A serine on a loop of the target, a bacterial HypC/HybG/HupF family hydrogenase formation chaperone, sat cradled by the second heavy-chain CDR of the starting antibody Fv. All structures were computed, and effects on binding were inferred from the modelled interfaces rather than measured.

The target sequence was: MCLGVPGKIVDIYEKSSLRMGKVDFSGVTREACLEYVPDAQIGDYTVIHVGFAISLLSEEEAMASLETLREIVDLEDELGLNDPISGQTSTNQSTS

The starting design was: VH: QVQLQESGPGLVKPSETLSLTCTVSGYSTSGPYFQNWIRQPFGKGLEWMGYINFRGTPVFNPSLKNRVTISRDTSKNQFSLKLSSVTAADTAVYYCARKDIADGNWYWGQGTTVTVSS VL: DIQMTQSPSSLSASVGDRVTITCRASQDASDFLNWYQQKPGKAPKLLIYYASELASGVPSRFSGSGSGTDYTFTISSLQPEDIATYFCQQDYSDPDTFGGGTKLEIK

This is the structural model for those sequences.
Amino acid sequence: MCLGVPGKIVDIYEKSSLRMGKVDFSGVTREACLEYVPDAQIGDYTVIHVGFAISLLSEEEAMASLETLREIVDLEDELGLNDPISGQTSTNQSTS
Amino acid sequence: QVQLQESGPGLVKPSETLSLTCTVSGYSTSGPYFQNWIRQPFGKGLEWMGYINFRGTPVFNPSLKNRVTISRDTSKNQFSLKLSSVTAADTAVYYCARKDIADGNWYWGQGTTVTVSS
Amino acid sequence: DIQMTQSPSSLSASVGDRVTITCRASQDASDFLNWYQQKPGKAPKLLIYYASELASGVPSRFSGSGSGTDYTFTISSLQPEDIATYFCQQDYSDPDTFGGGTKLEIK
Repeated sequence: MCLGVPGKIVDIYEKSSLRMGKVDFSGVTREACLEYVPDAQIGDYTVIHVGFAISLLSEEEAMASLETLREIVDLEDELGLNDPISGQTSTNQSTS
Repeated sequence: QVQLQESGPGLVKPSETLSLTCTVSGYSTSGPYFQNWIRQPFGKGLEWMGYINFRGTPVFNPSLKNRVTISRDTSKNQFSLKLSSVTAADTAVYYCARKDIADGNWYWGQGTTVTVSS
Repeated sequence: DIQMTQSPSSLSASVGDRVTITCRASQDASDFLNWYQQKPGKAPKLLIYYASELASGVPSRFSGSGSGTDYTFTISSLQPEDIATYFCQQDYSDPDTFGGGTKLEIK
């Protein structure tokens, strides 16, 4: 199971002969290099590691991944298992 | 902590080639970043000169009319600028700067002054 | 090329004032818009990236907003140490381009 949060590719452009993408993570946008996912298209979902898109997901796969992440967070809440990965009083990541 | 330091001659004669080196320290990774050269004439705005990407592919500002070469030496954690056929108009402070793709941050060197004078 | 038009070119304000500086891009910069502070003899210091993200260690009185072609930088309560020149930069499209700068003075 992929533990990364999928983001949606909303723009693809070229910079220095590299395919680059603007990736939306539920309203937060980040740039990613798409050179390892050459078939990427706008609308695809991707997982980013250290500034690179490393996999493409169908909408169905992305929704399943997000549902799994939400279920994990819900279970942790029910059991009282808090896992503050990054931090502070963030607006609850990952369960979108 | 990421640090960038420019080095090179501070005085260059007209028609010669300006040559600068940027040494990166703190994190010496082959990570996803663009390594830039940017200059600023005294009391004026900033002009982007070009960058070199993580694959070693350079891109230059067309306004510099093919006078720019950017290269890197990954074994020394350095990248370099050459600007050919300089004139007094090339007198400026020269900065190296790194843009990290992972989070979009920019890290700047302290700058080095280059004067082009006969 | 994306041209950045920054205004005003200079301004003077009192300690405690709200200060607003704008940059307009000739084309959509897609929120890849940064704001820098530069003090005399120093390198530019990144304050804001991705239009609105505060860089590490930057005081919260600094903020950025806007999208597309219109971007705004704000100092909510001006402090004496904020005397500097401020620049915007788009880093969406090559070549990267900078605004002309805004010289901020305290008065």

Numbering runs sequentially along each chain, with HC and LC marking the binder's heavy and light chains. Besides the serine, Ser16, the HC covered the target's nonpolar Leu18, Met20, Val50 and Phe52. The LC faced a more polar stretch around target Asp11, Tyr13, Lys15 and Lys22.

In round 1, HC Phe54→Met was predicted to bind far more tightly. The CDR-H2 ring had rested against target Leu18, Cys33 and Phe52. Methionine kept Leu18 and Phe52, while HC Pro32 picked up target Cys33 and Gly51, and HC Lys99 no longer lay close to the like-charged target Lys15. The flexible side chain may have let neighbouring loops settle better. This design became the template.

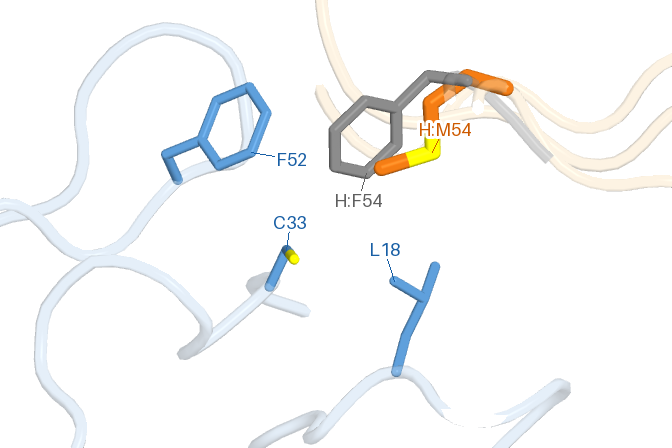
HC Phe54→Met, with the old side chain gray, the new one orange, and target Leu18, Cys33 and Phe52 blue. Dashes in these pictures mark polar contacts in a single prediction; the text goes by what most predictions agree on, which may be fewer bonds.

Round 2 combined HC Pro32→Arg, HC Asn53→Thr, LC Ser30→Asp and LC Asp94→Glu, and predicted affinity fell steeply. The proline had lain on a nonpolar patch, while the others had made polar bonds to target Ser16, Asp11, Lys22 and Lys15. The variant could not be placed reliably, so the cause remained unclear.

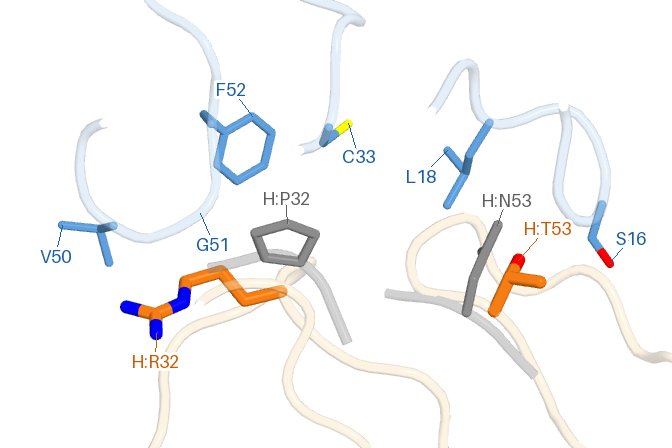
HC Pro32→Arg and Asn53→Thr near target Ser16, Leu18, Cys33 and Phe52.

In round 3, HC Pro32→Lys, HC Phe34→Thr, HC Arg55→Leu and LC Asp31→Arg were together predicted to be very harmful. They removed rings that had packed against the target, along with salt bridges to target Glu35 and Lys22. Arginine facing that lysine might have been repelled, but no dependable structure emerged to show it.

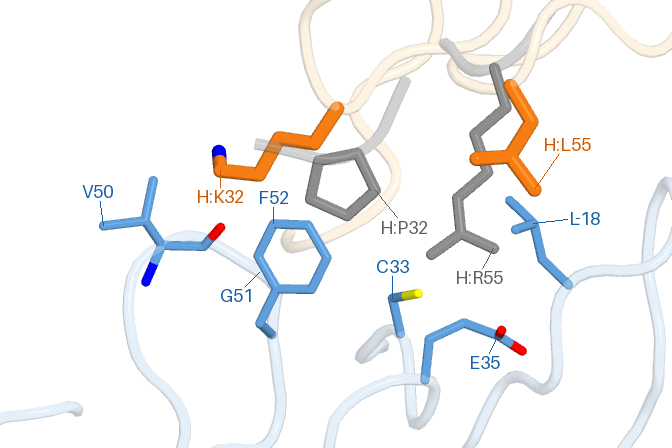
HC Arg55→Leu and Pro32→Lys, overlaid on the template's pose beside target Leu18, Glu35 and Phe52.

Round 4 paired HC Ala102→Met with LC Asp31→Val, giving a design predicted to bind much more weakly. The alanine had touched target Val50, and the aspartate had paired with target Lys22. Crowding or the lost charge could have been responsible, though the new arrangement was uncertain.

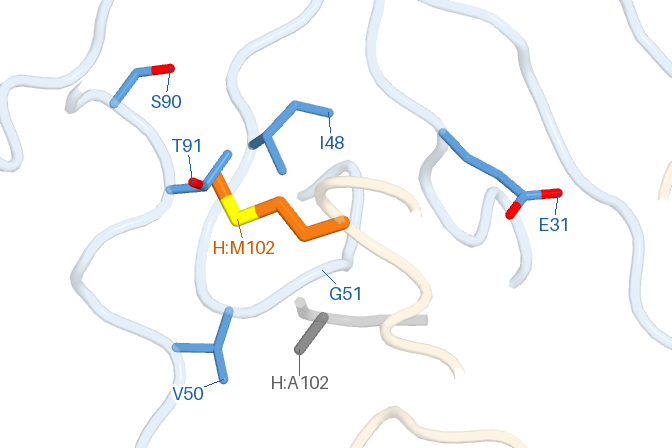
HC Ala102→Met among target Glu31, Ile48, Val50 and Gly51.

Round 5 tested HC Arg55→Leu alone, and predicted affinity fell. Leucine still touched target Leu18 and reached Phe52, but could not replace arginine's salt bridge to Glu35. HC Tyr51 also lost its hydrogen bond to the target Ser16 backbone. Nonpolar contact apparently did not repay these polar losses.

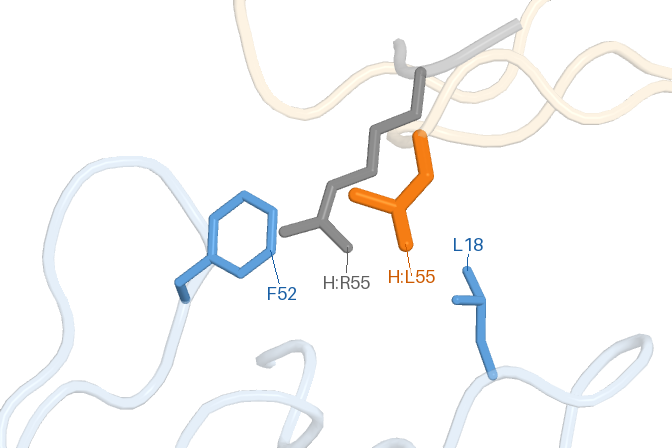
HC Arg55→Leu beside target Leu18 and Phe52, with the old binder overlaid on the new pose.

HC Ser30→Ala and LC Asp94→Asn, in round 6, were predicted to be strongly harmful. The serine had only grazed target Val50, whereas the aspartate had formed a salt bridge with target Lys15. Neutralising that charge seemed the likelier cause, although the edits were not separated and the modelled complex was unreliable.

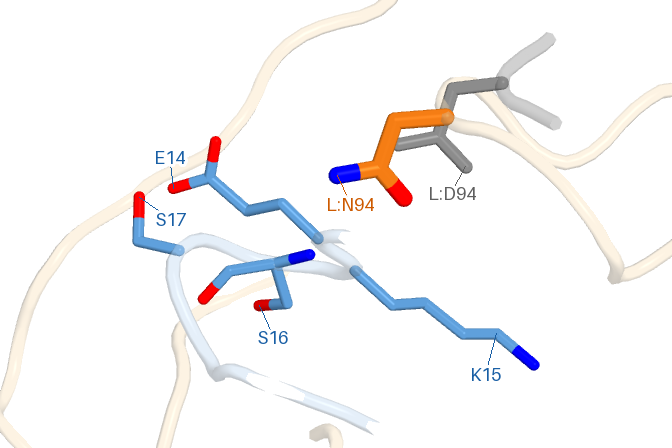
LC Asp94→Asn beside target Glu14, Lys15, Ser16 and Ser17.

In round 7, HC Ser30→Asn was predicted to be harmless, with no clear gain. Asparagine stayed at the rim, brushing target Val50 and now Phe52. A backbone hydrogen bond from HC Thr57 to target Ser16 disappeared at little apparent cost, and the template was retained.

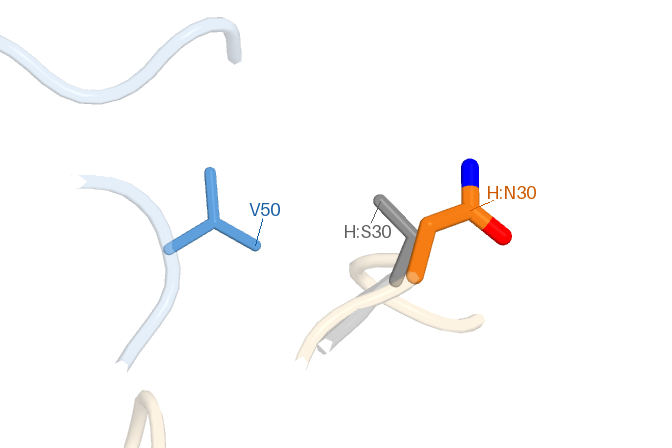
HC Ser30→Asn next to target Val50.

With HC Ala102→Ser in round 8, predicted affinity held about level. Either side chain rested on target Val50, suggesting that this CDR-H3 position could accommodate a small hydroxyl without profiting from it. Alanine stayed.

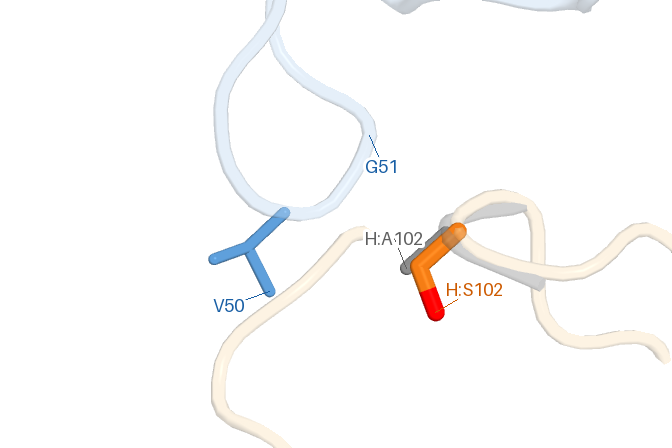
HC Ala102→Ser beside target Val50 and Gly51.

Round 9 introduced HC Val59→Thr and LC Phe32→Leu, and predicted affinity rose. Threonine, similar to valine in shape, kept the contact with target Ser16 and added a hydrogen bond to it. Leucine preserved the ring's packing against target Tyr13 and Glu31 but released Lys22. Nearby, LC Asp91 exchanged a backbone hydrogen bond to target Lys15 for a salt bridge. Either edit could have supplied the gain, and both entered the template.

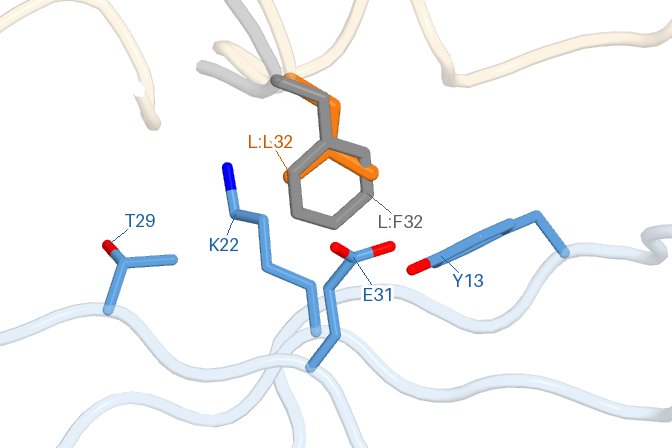
LC Phe32→Leu among target Tyr13, Lys22, Thr29 and Glu31.

In round 10, HC Ile101→Val was predicted to bind about as tightly as the template. The shorter side chain lost target Gly51 but still met Met20 and Glu31, so the extra carbon seemed dispensable. The edit was not kept.

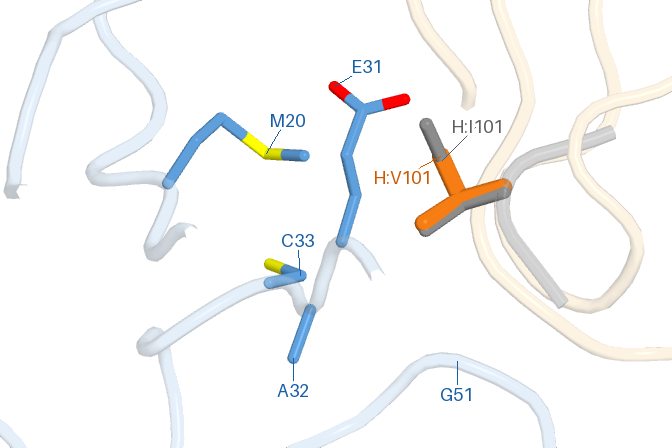
HC Ile101→Val near target Met20, Glu31 and Gly51.

Round 11 brought together HC Phe34→Thr, LC Leu32→His, LC Glu53→His and LC Asp94→Thr, and predicted affinity fell sharply. Polar groups replaced nonpolar ones that had covered target Leu18 and Tyr13, and the acidic partners of target Arg30 and Lys15 were removed. Without a trustworthy structure, these effects could not be disentangled.

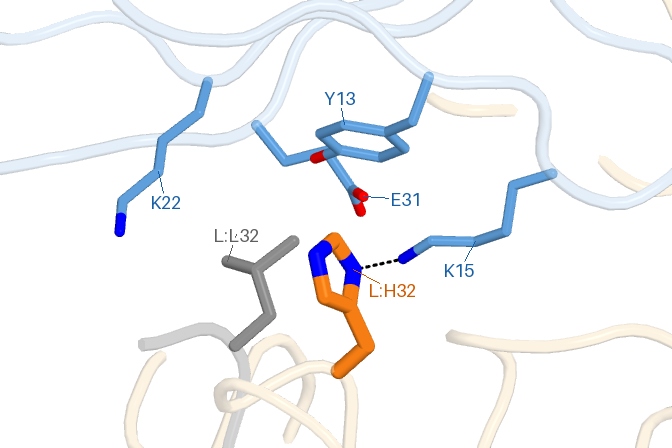
LC Leu32→His among target Tyr13, Lys15, Lys22 and Glu31.

The round 12 design, carrying LC Tyr92→Met and LC Asp94→Tyr, was predicted to bind far more weakly. The original tyrosine had leaned on target Tyr13 and hydrogen-bonded to Asp11, while the aspartate had engaged target Lys15 and the Ser16 backbone. Losing the hydroxyl at one site and the charge at the other plausibly loosened CDR-L3, though the variant's placement was doubtful.

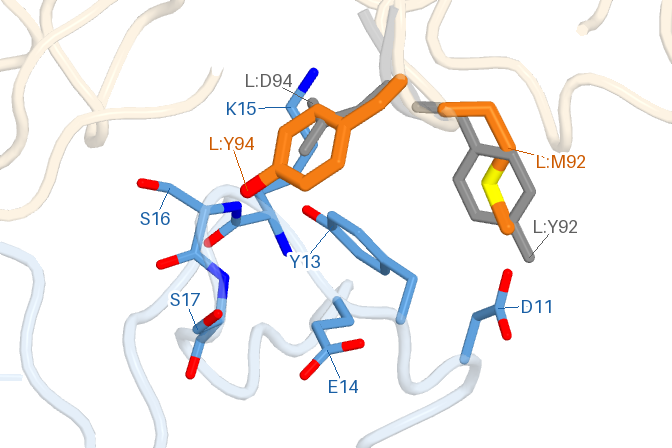
LC Tyr92→Met and Asp94→Tyr, overlaid on the template's pose near target Asp11, Tyr13 and Lys15.

HC Gly31→Arg, in round 13, left predicted affinity essentially unchanged. Glycine had scarcely reached target Val50 and Phe52. Arginine lay against Val50 but formed no salt bridge, perhaps explaining why its added length earned nothing. The template kept glycine.

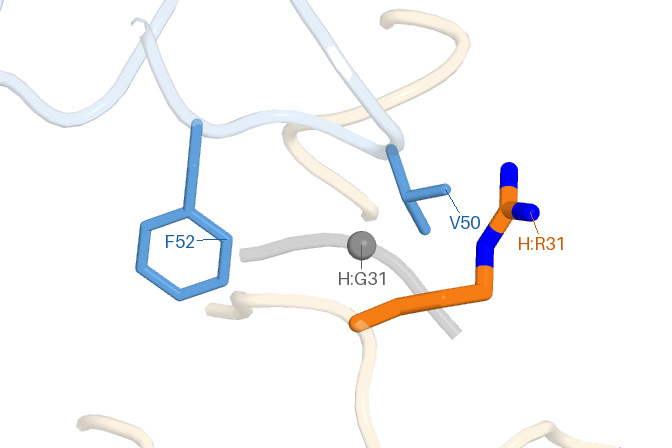
HC Gly31→Arg beside target Val50 and Phe52.

In round 14, HC Ile101→Val with LC Ser52→Asp was predicted to be harmless but no improvement. This time valine retained isoleucine's contacts with target Met20, Glu31 and Gly51, while neither residue at the LC position consistently met the target. Neither edit was carried forward.

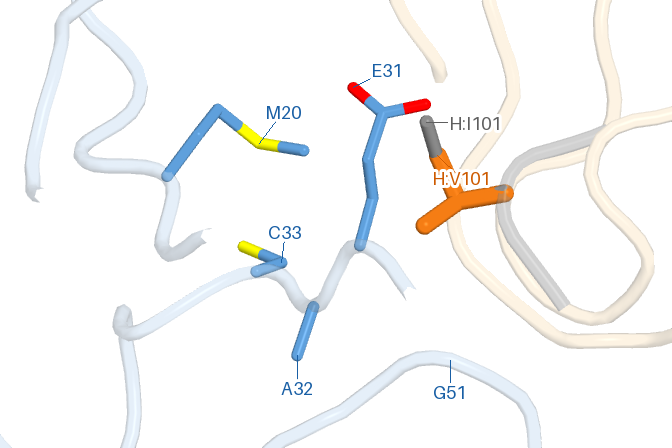
HC Ile101→Val among target Met20, Glu31, Ala32 and Gly51.

Round 15 made the HC edits Thr29→Ser, Ser30→Asn, Asn53→His and Thr59→Leu, which together were predicted to be helpful. The first two stayed peripheral. Histidine kept the hydrogen bond to the target Ser16 backbone, trading the bond to its side chain for packing. Leucine gave up threonine's hydrogen bond to that serine, so this bond was evidently not essential. The backbone of HC Pro58 replaced that of HC Thr57 as a partner for the serine, and HC Arg55 gained a hydrogen bond to target Tyr36. A resettled CDR-H2 may explain the gain, but no single edit could be credited. All four joined the template.

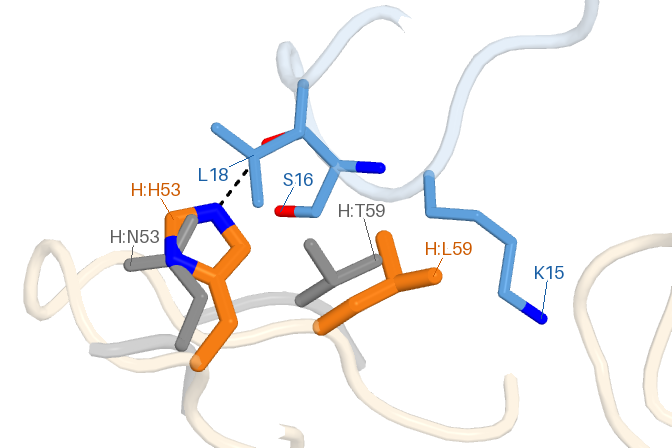
HC Asn53→His and Thr59→Leu around target Lys15, Ser16 and Leu18.

In round 16, HC Ala102→Leu, LC Asp31→Tyr, LC Tyr50→Glu and LC Asp94→Trp were predicted to be severely harmful. LC Tyr50 had lain across target Thr29, Arg30 and Glu31, hydrogen-bonding to the last, which a glutamate might instead repel. A salt bridge to target Lys15 was also forfeited, and bulk was added near target Val50 and Lys22. The model was too uncertain to distinguish these explanations.

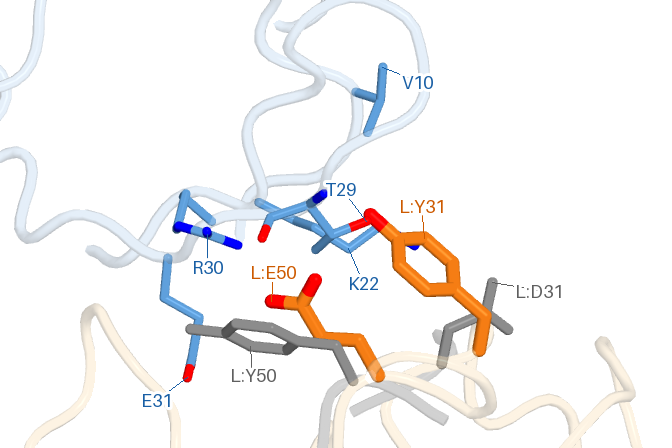
LC Tyr50→Glu and Asp31→Tyr, overlaid on the template's pose near target Lys22, Thr29, Arg30 and Glu31.

The best design overall was the round 15 template, predicted to bind far more tightly than the start through a confidently modelled interface. Its net edits were HC Thr29→Ser, Ser30→Asn, Asn53→His, Phe54→Met and Val59→Leu, with LC Phe32→Leu.

Its sequence was: VH: QVQLQESGPGLVKPSETLSLTCTVSGYSSNGPYFQNWIRQPFGKGLEWMGYIHMRGTPLFNPSLKNRVTISRDTSKNQFSLKLSSVTAADTAVYYCARKDIADGNWYWGQGTTVTVSS VL: DIQMTQSPSSLSASVGDRVTITCRASQDASDLLNWYQQKPGKAPKLLIYYASELASGVPSRFSGSGSGTDYTFTISSLQPEDIATYFCQQDYSDPDTFGGGTKLEIK

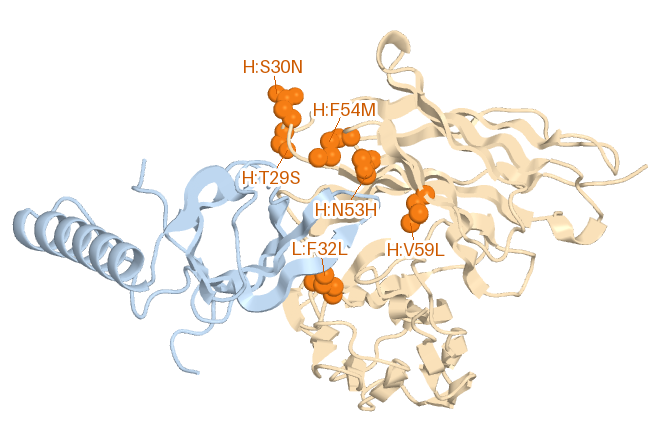
The final complex, with the target pale blue, the binder pale orange and side chains differing from the start as orange spheres.

The predictions favoured nonpolar HC packing flanked by matched charges. Methionine at HC 54, against target Leu18 and Phe52, gave the only gain traceable to one edit, while HC Pro32, Phe34 and an aliphatic residue at 101 covered the adjoining surface. Arginine was preferred to leucine at HC 55, opposite target Glu35, and target Ser16 suited hydrogen bonds from CDR-H2 in more than one arrangement. On the LC, the favoured designs kept tyrosines at 50 and 92 against target Glu31 and Asp11, and acids at 53 and 94 against target Arg30 and Lys15.

The predictions disfavoured designs that replaced LC Asp94 or Asp31, put a positive charge at HC 32, reduced HC Phe34 to threonine, or placed a bulky residue at HC 102. Those edits always came with others, so each warning remained tentative. Single edits at the rim, at HC 30 and 31, made little predicted difference.